Side-chain substitutions in a minibinder against a glucose-subfamily IIA protein

A histidine on a β-strand, set among hydrophobic side chains in a site that also holds several acidic residues, is the landmark of this target surface. The target is the IIA component of a glucose-subfamily phosphotransferase system (PTS) from Clostridia, and the binder is a helical miniprotein of 71 residues.

Target sequence: MFEFLKKKVVAPDDVLAAPIKGMAVPSSSINDPTFGQEMLGKGMAIEPSEGKLYSPIDGSVAVVIDTKHALSIVSDNGAEILMHVGLDTVKLKGKYFTPKVSVGDKVKKGDLILEFDIDALKGEGFDVITPIIICNSDIYKEVKTNVGQEVSVGDTIIELTK

Starting binder sequence: NLEDRVYRLFREIRKNPLNPEYIQRFVDRAQEIIDAHDPNSDDIEDDREIDTLTILAQLYASWLAALAAAQ

Predicted complex (target, then binder):
Amino acid sequence: MFEFLKKKVVAPDDVLAAPIKGMAVPSSSINDPTFGQEMLGKGMAIEPSEGKLYSPIDGSVAVVIDTKHALSIVSDNGAEILMHVGLDTVKLKGKYFTPKVSVGDKVKKGDLILEFDIDALKGEGFDVITPIIICNSDIYKEVKTNVGQEVSVGDTIIELTK
Amino acid sequence: NLEDRVYRLFREIRKNPLNPEYIQRFVDRAQEIIDAHDPNSDDIEDDREIDTLTILAQLYASWLAALAAAQ
């Protein structure tokens, strides 16, 4: 009875699914201090095994970066989510990246939002680790990350509580 | 330094995300730093910071346009 009541009291305000298949790792694993020291907000990363990125949550596309390697979604509940494919991939100037959405599009959890040629990126020597950052993480009292295991698209990776 | 000031403005935007003045100031300052950057620099930490500022400047310029459209 007490344990049952405890479960009812604790519910996250937003739940993010893994946007990409791979190994979920903590932000500290990222070999870039801006991401690894969480200077842009709290989050985690996925070391991807496939070159398809899906929306982690229901929301709207806020940004597709001109160089196509990063995009941002605002969840229906106001979470500001940045997904950045690889490190230093801005230098590719959009080569190997194919957005599947445009700014202003509504998306559902699991919609395909970006394709990239993961083998070409690795072949040119890029680290393909993909940070997933809650840019407005300061408004949440808890940003719970689920790391240390392989994830499939749809698995819970981040829980946000105000 | 300039980079520290830009990150402080980024944090202020996160506290007041509907204030277009703070968003505009951040975008302007980030763009000044980006424009002043020597593309032939060998400092990899500066290059990475410029790449990040470019992303944030585009992100918050998009936010500013969205706020204006909601008027």
């Amino acid at each position: 009875m007490f344990e049952f009541l405890k479960k009812k009291v604790v519910a996250p305000d937003d739940v993010l699914a893994a946007p990409i298949k791979g190994m979920a790792v903590p932000s500290s694993s990222i070999n870039d201090p801006t991401f690894g020291q969480e200077m842009l907000g709290k989050g985690m990363a996925i070391e991807p095994s496939e070159g398809k990125l899906y929306s982690p949550i229901d929301g709207s596309v806020a940004v597709v970066i001109d160089t196509k390697h990063a995009l941002s979604i605002v969840s229906d509940n106001g979470a500001e989510i940045l997904m950045h494919v690889g490190l230093d991939t801005v230098k590719l100037k959009g080569k190997y990246f194919t957005p599947k959405v445009s700014v202003g599009d509504k998306v559902k959890k699991g919609d395909l939002i970006l394709e990239f040629d993961i083998d070409a990126l690795k072949g040119e020597g890029f680290d393909v680790i993909t940070p997933i950052i809650i840019c407005n993480s300061d408004i949440y009292k808890e940003v719970k990350t689920n790391v240390g295991q392989e994830v499939s698209v749809g698995d819970t990776i981040i829980e946000l509580t105000k | 330094n300039l980079e520290d000031r830009v990150y402080r403005l980024f944090r202020e935007i996160r506290k007041n995300p509907l204030n277009p003045e703070y968003i505009q100031r951040f975008v302007d300052r980030a763009q000044e730093i980006i424009d002043a950057h020597d593309p032939n620099s060998d400092d990899i930490e500066d290059d990475r910071e410029i790449d990040t500022l470019t992303i944030l400047a585009q992100l918050y310029a998009s936010w500013l346009a969205a706020l204006a459209a909601a008027q």

Every structure and binding outcome here is computed, and none rests on an experimental measurement. The starting binder meets the target with helices 1 and 3. Each variant makes one substitution in the binder and is compared with the working design, meaning the best design so far.

1. For predicted binding to the target, p.Ile55Arg is harmful. In the starting design, Ile55 on helix 3 rests against the target's Ile65 and Leu82. With arginine there, the binder cannot be placed on the target with confidence. A likely reason is that a long, charged side chain gives up water on entering a hydrophobic patch and gets little in return.

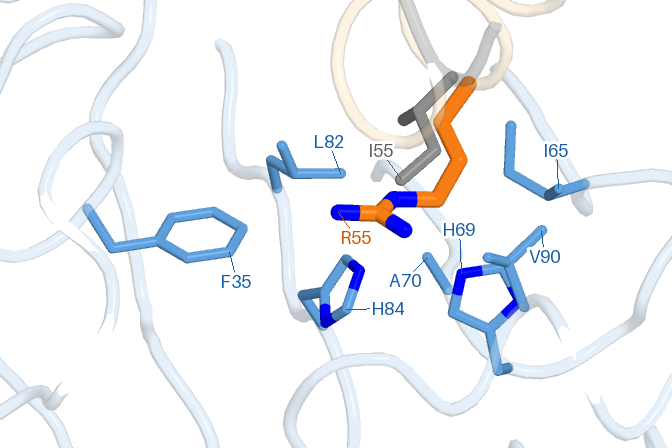
The p.Ile55Arg variant is laid onto the earlier design's pose, with the old side chain gray, the new one orange, and target residues including Ile65 and Leu82 blue. Here and below, any dashes link polar atoms that lie close in one sampled model; some don't hold up in repeat predictions, and the text doesn't count them.

2. Looking at p.Arg48Tyr, the computed binding verdict is unfavorable. Arg48, on binder helix 3, forms a salt bridge with target Asp88, lies against it and Asp32, and hydrogen-bonds to the backbone of target Asn31. The tyrosine variant has no reliable bound pose. Tyrosine offers bulk and a hydroxyl but no positive charge, which these acidic loops probably favor.

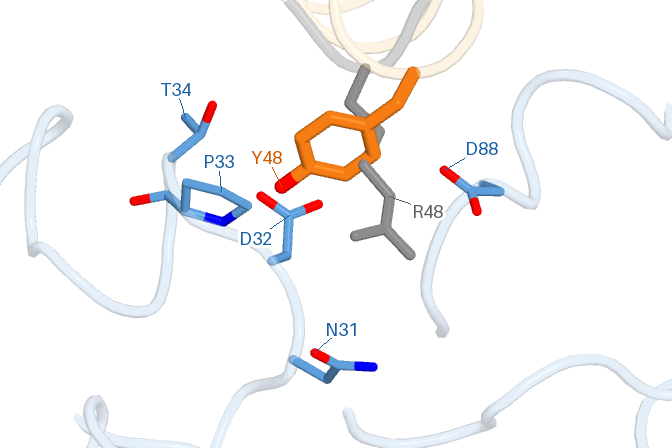
The p.Arg48Tyr substitution is shown with target Asn31, Asp32, Pro33, Thr34 and Asp88.

3. Variant p.Leu56Pro, modelled against the target, shows a loss in affinity. Leu56 on binder helix 3 contacts target Leu40, whereas the proline variant yields no trustworthy complex. Proline lacks the backbone NH needed for helical hydrogen bonding, so it may distort the helix that presents much of the interface.

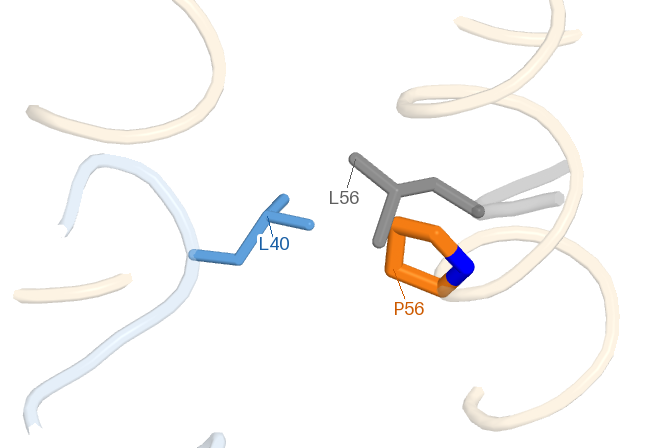
The p.Leu56Pro substitution is shown beside target Leu40.

4. For predicted binding, p.Arg14Gln is inconsequential. Arg14 on binder helix 1 makes a salt bridge with target Asp138 and a hydrogen bond to the backbone of target Cys135. The shorter, neutral glutamine only grazes Asp138. These polar contacts seem to add little at this stage, perhaps because water competes well for them.

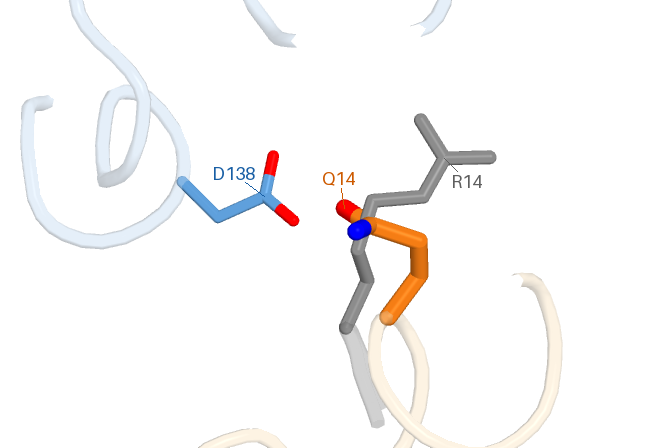
The p.Arg14Gln substitution appears near target Asp138, with the old binder laid onto the new pose.

5. With p.Tyr7Leu, the computed binding verdict is neutral. Tyr7 on binder helix 1 sits against Met39 and Leu40 in a target loop. Leucine keeps Met39 but lets go of Leu40, which suggests that a smaller hydrophobic group is adequate in this design.

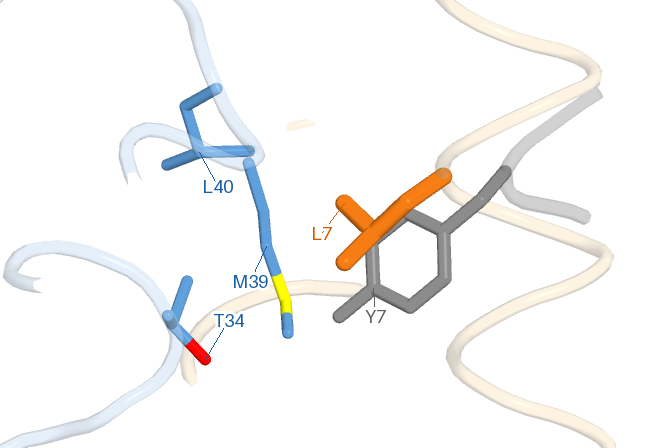
The p.Tyr7Leu substitution is shown with target Thr34, Met39 and Leu40.

6. Variant p.Tyr7Ile brings essentially no change in predicted affinity. Like leucine, isoleucine retains the contact with target Met39 and loses the one with Leu40. Neither the aromatic ring nor the branching pattern appears decisive here, and the working design keeps its tyrosine.

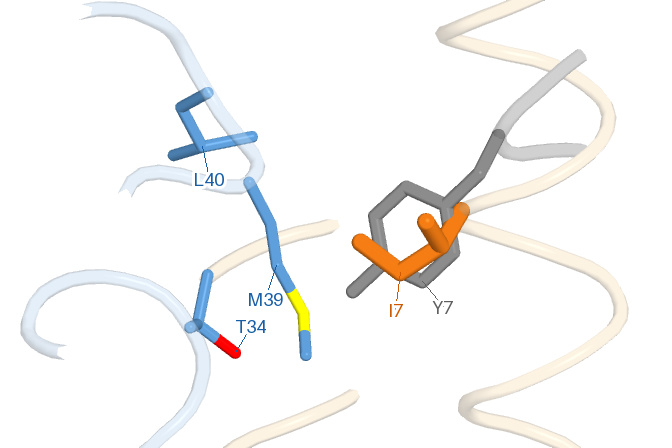
Target Thr34, Met39 and Leu40 are drawn around p.Tyr7Ile.

7. For modelled binding, p.Arg11Glu makes little difference. Arg11 on binder helix 1 forms a salt bridge with target Asp138, while glutamate finds no lasting partner. Reversing a charge is a severe test of an ion pair, so this one probably contributes little.

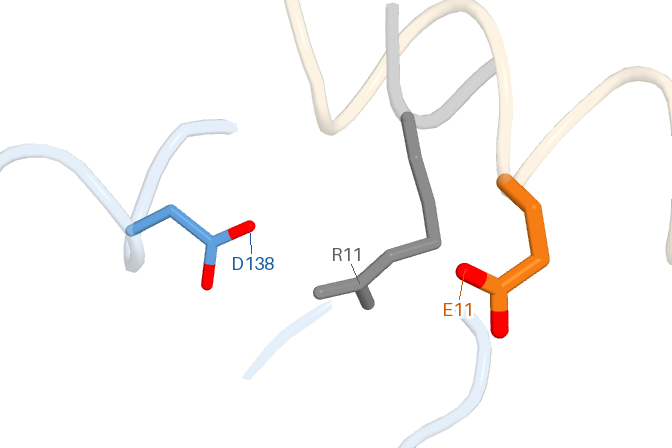
The p.Arg11Glu substitution is shown with target Asp138.

8. Looking at p.Arg11Lys, the predicted binding verdict is neutral. Lysine preserves the positive charge, yet it loses the bridge to target Asp138 and makes no other persistent contact. Together with the glutamate result, this points to a tolerant position. The starting sequence remains the working design.

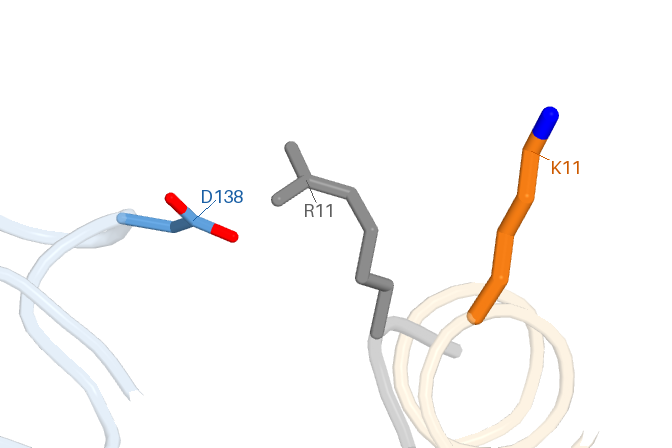
Target Asp138 is drawn alongside p.Arg11Lys.

9. Variant p.Glu3Arg, modelled against the target, shows a large gain in affinity. Glu3, near the start of binder helix 1, has no regular contact, but arginine reaches target Pro33 and Met39. Elsewhere, binder Gln58 picks up target Val63 and binder Leu59 picks up target Cys135, while binder Arg48 loses its hydrogen bond to the target's Asn31 backbone. The long side chain supplies packing surface, and its charge plausibly suits an acidic target better than glutamate's does. Arg3 is carried forward.

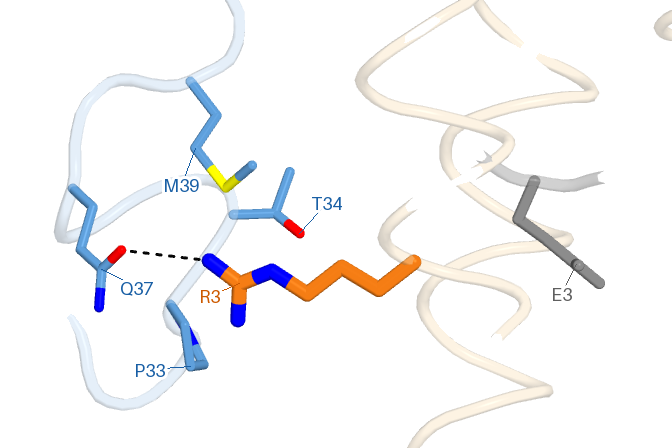
The p.Glu3Arg substitution appears with target Pro33, Thr34, Gln37 and Met39, with the old binder laid onto the new pose.

10. For predicted binding, p.Trp63Tyr is detrimental. In the working design, Trp63 on helix 3 leans on Val74 in a target strand. Tyrosine holds no consistent contact with the target, presumably because its smaller ring cannot span the gap that the indole covers. Tryptophan stays.

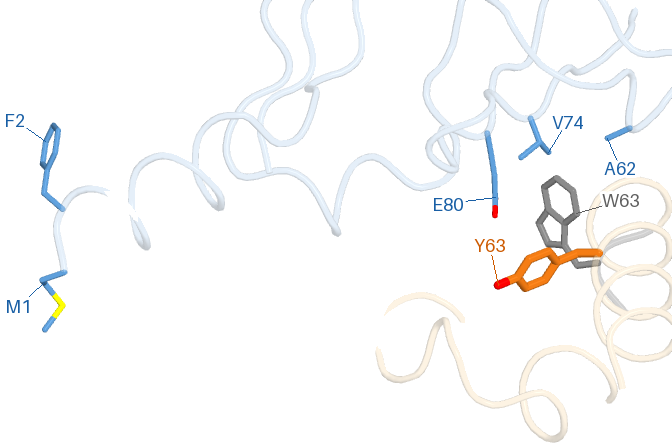
The p.Trp63Tyr substitution is shown with target residues including Ala62, Val74 and Glu80.

11. With p.Leu56Met, the computed binding verdict is favorable. Methionine keeps leucine's contact with target Leu40 and also reaches Cys135. Binder Tyr7 now settles against target Thr34 and hydrogen-bonds to its backbone, binder Arg14 bonds to the backbone of target Glu38, and binder Arg3 leaves target Met39. Unlike proline, methionine is well suited to a helix, and its flexible length may fill this hydrophobic space better than leucine does. Met56 joins Arg3 in the working design.

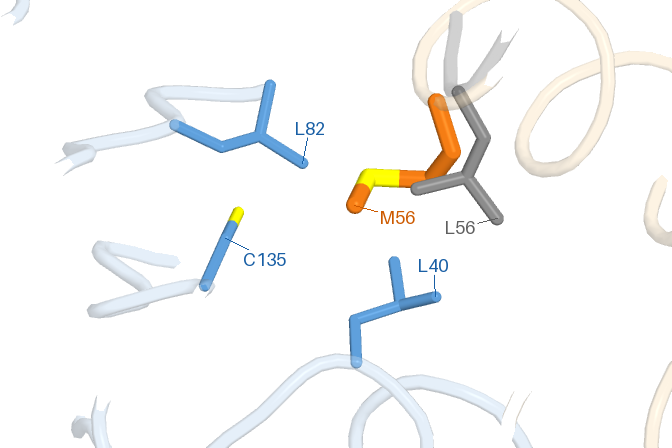
Target Leu40, Leu82 and Cys135 are drawn around p.Leu56Met.

12. Variant p.Arg3Gly shows a large loss in predicted affinity. By now binder Arg3 only brushes target Pro33, and glycine makes no sustained contact. The pose shifts: binder Tyr7 loses its packing and hydrogen bonds with target Thr34, while binder Gln58 gains contact with target Ile65. So faint a direct contact hardly explains the size of the loss. Arginine may act through longer-range charge attraction, and glycine may also loosen the helix. Arg3 is retained.

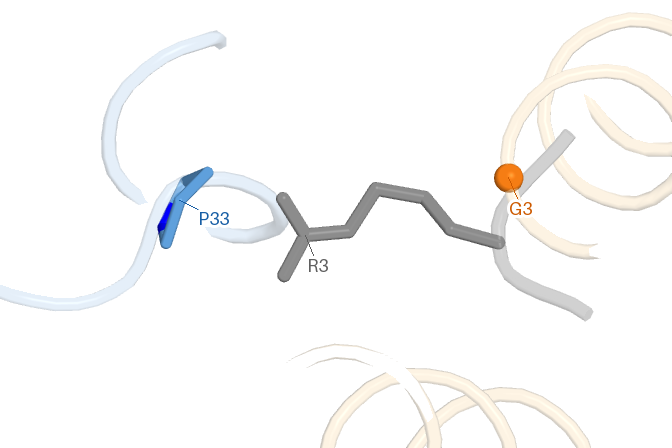
The p.Arg3Gly substitution is shown beside target Pro33.

13. For computed binding, p.Arg48Met is very harmful. Binder Arg48 at this point forms salt bridges with target Asp32 and Asp88 and also lies against Asp88. With methionine, no dependable pose emerges. Methionine resembles arginine's flexible stem but, like the earlier tyrosine, is uncharged, which strengthens the inference that this position needs its positive charge.

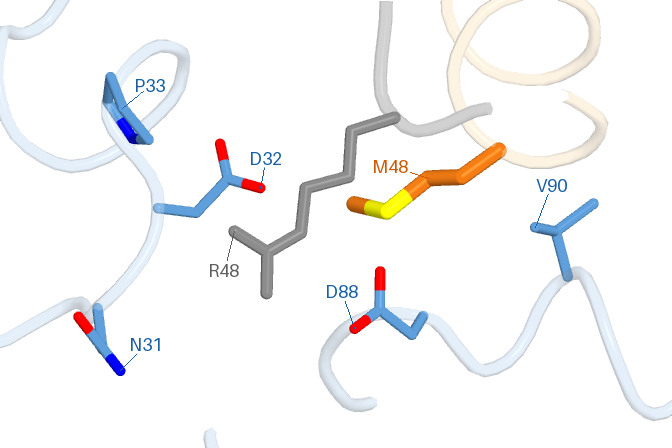
The p.Arg48Met substitution is shown with target residues including Asp32, Asp88 and Val90.

14. Looking at p.Ile55Val, the predicted binding verdict is unfavorable. Binder Ile55 fits against target Ile65, Ala70 and Leu82. Valine, one carbon smaller, keeps Ile65 and Leu82 but falls short of Ala70, and a new contact between binder Trp63 and target Glu80 does not make up the difference. Read alongside the arginine variant, this suggests that the patch needs a side chain both nonpolar and large enough to fill it.

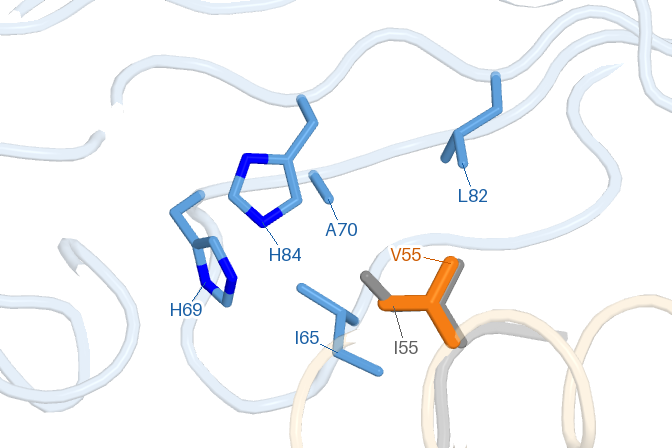
Target Ile65, His69, Ala70, Leu82 and His84 are drawn around p.Ile55Val.

15. Variant p.Ile23Arg, modelled against the target, gives a large gain in affinity. Ile23 on binder helix 2 has no stable contact with the target, whereas arginine forms a salt bridge with Glu80 on a target strand. Binder Leu59 loses its contact with target Val63. Arginine's reach and charge probably account for the gain by bringing helix 2 into the interface. Arg23 is carried forward with Arg3 and Met56.

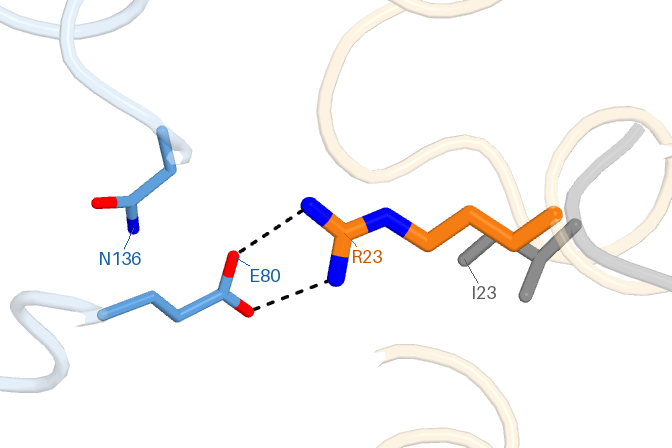
The p.Ile23Arg substitution is shown with target Glu80 and Asn136.

16. For predicted binding, p.Ile44Leu is inconsequential. Ile44 on binder helix 3 only skims target Asp88 and Lys91, and leucine skims Lys91 alone. Exchanging similar nonpolar groups at this charged margin apparently alters little, and the working design keeps isoleucine.

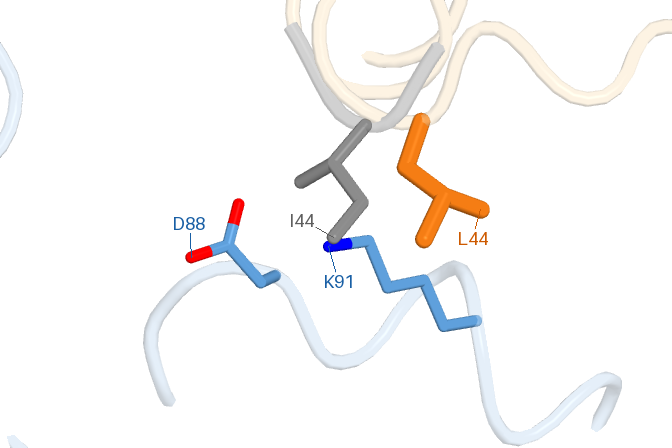
Target Asp88 and Lys91 are drawn alongside p.Ile44Leu.

17. With p.Trp63Phe, the computed binding verdict is unfavorable. Either ring makes only glancing contact with target Glu80, so the local contacts do not explain the result. Farther away, binder Tyr7 loses its packing and hydrogen bonds with target Thr34, while binder Ile44 gains contact with target Lys91. Since tyrosine also fares worse at position 63, tryptophan's bulk may help to seat the binder, and it is retained.

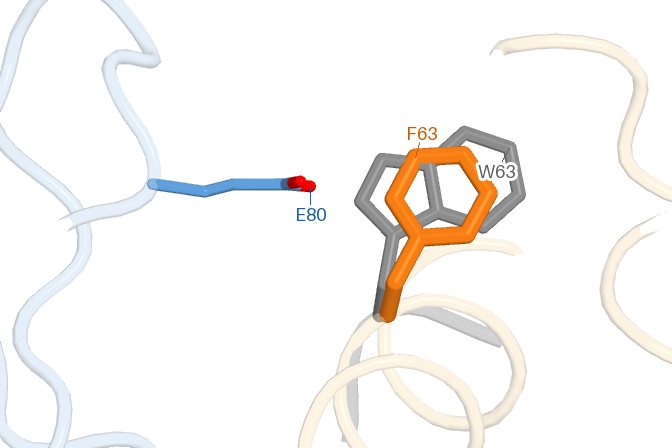
The p.Trp63Phe substitution is shown beside target Glu80.

18. Variant p.Arg14His shows a loss in predicted affinity. Binder Arg14 lies against target Asp138, forms a salt bridge with it, and hydrogen-bonds to the backbone of target Glu38. Histidine instead hydrogen-bonds to Asp138 and the backbone of target Met39, and binder Tyr7 again loses its hold on target Thr34. Glutamine is tolerated here in the starting design, so lost charge alone is a doubtful explanation. The rigid ring may fit poorly, or the position may matter more in the present interface. Arg14 stays.

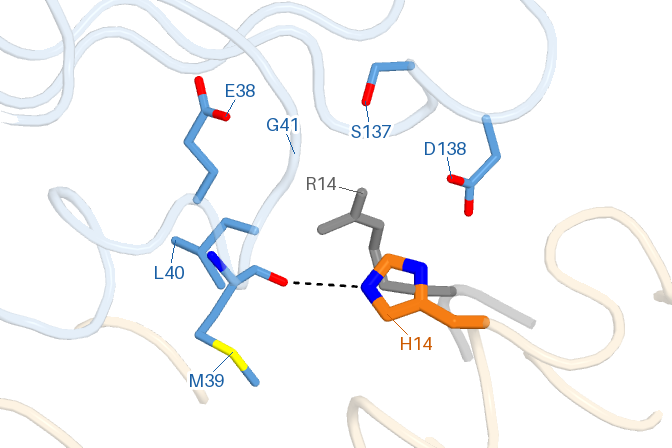
The p.Arg14His substitution is shown with target residues including Glu38, Met39 and Asp138.

The best design overall is variant 15, which combines p.Glu3Arg, p.Ile23Arg and p.Leu56Met. Its predicted binding is far better than that of the starting design, and its interface is modelled with confidence.

Final binder sequence: NLRDRVYRLFREIRKNPLNPEYRQRFVDRAQEIIDAHDPNSDDIEDDREIDTLTIMAQLYASWLAALAAAQ

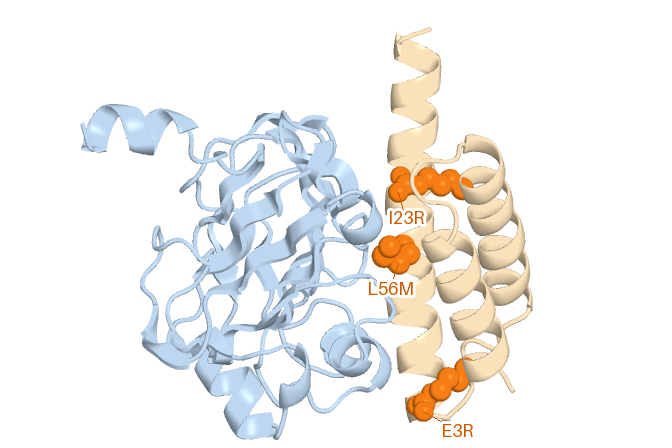
The whole final complex is shown with the target pale blue, the binder pale orange, and the side chains that differ from the start as orange spheres.

The predictions favor a binder with a closely fitted hydrophobic center on helix 3. Binder position 55 does best with isoleucine against target Ile65 and Leu82, and position 56 with methionine against target Leu40 and Cys135. At binder position 63, tryptophan is preferred to smaller aromatic rings despite its modest direct contact. In the final model, binder Asp51 also hydrogen-bonds to target His69 and His84, and binder Phe10, Thr52 and Leu59 add packing, although no variant tests these positions.

Around that center, the predictions favor arginine at particular binder positions: 48 facing target Asp88, 23 facing target Glu80, and 3 near target Pro33. Positive charge is not equally useful everywhere. In the starting design, binder position 11 accepts even a charge reversal and position 14 accepts glutamine, though arginine is preferred to histidine there in the final design. Binder Tyr7 can give way to leucine or isoleucine at the start, but its later bonds to target Thr34 disappear in several poorer variants and may be worth preserving.

The changes to avoid, on these predictions, are a charged or undersized side chain at binder position 55, proline at 56, an uncharged residue at 48, glycine or glutamate at 3, histidine at 14, and a smaller ring at 63.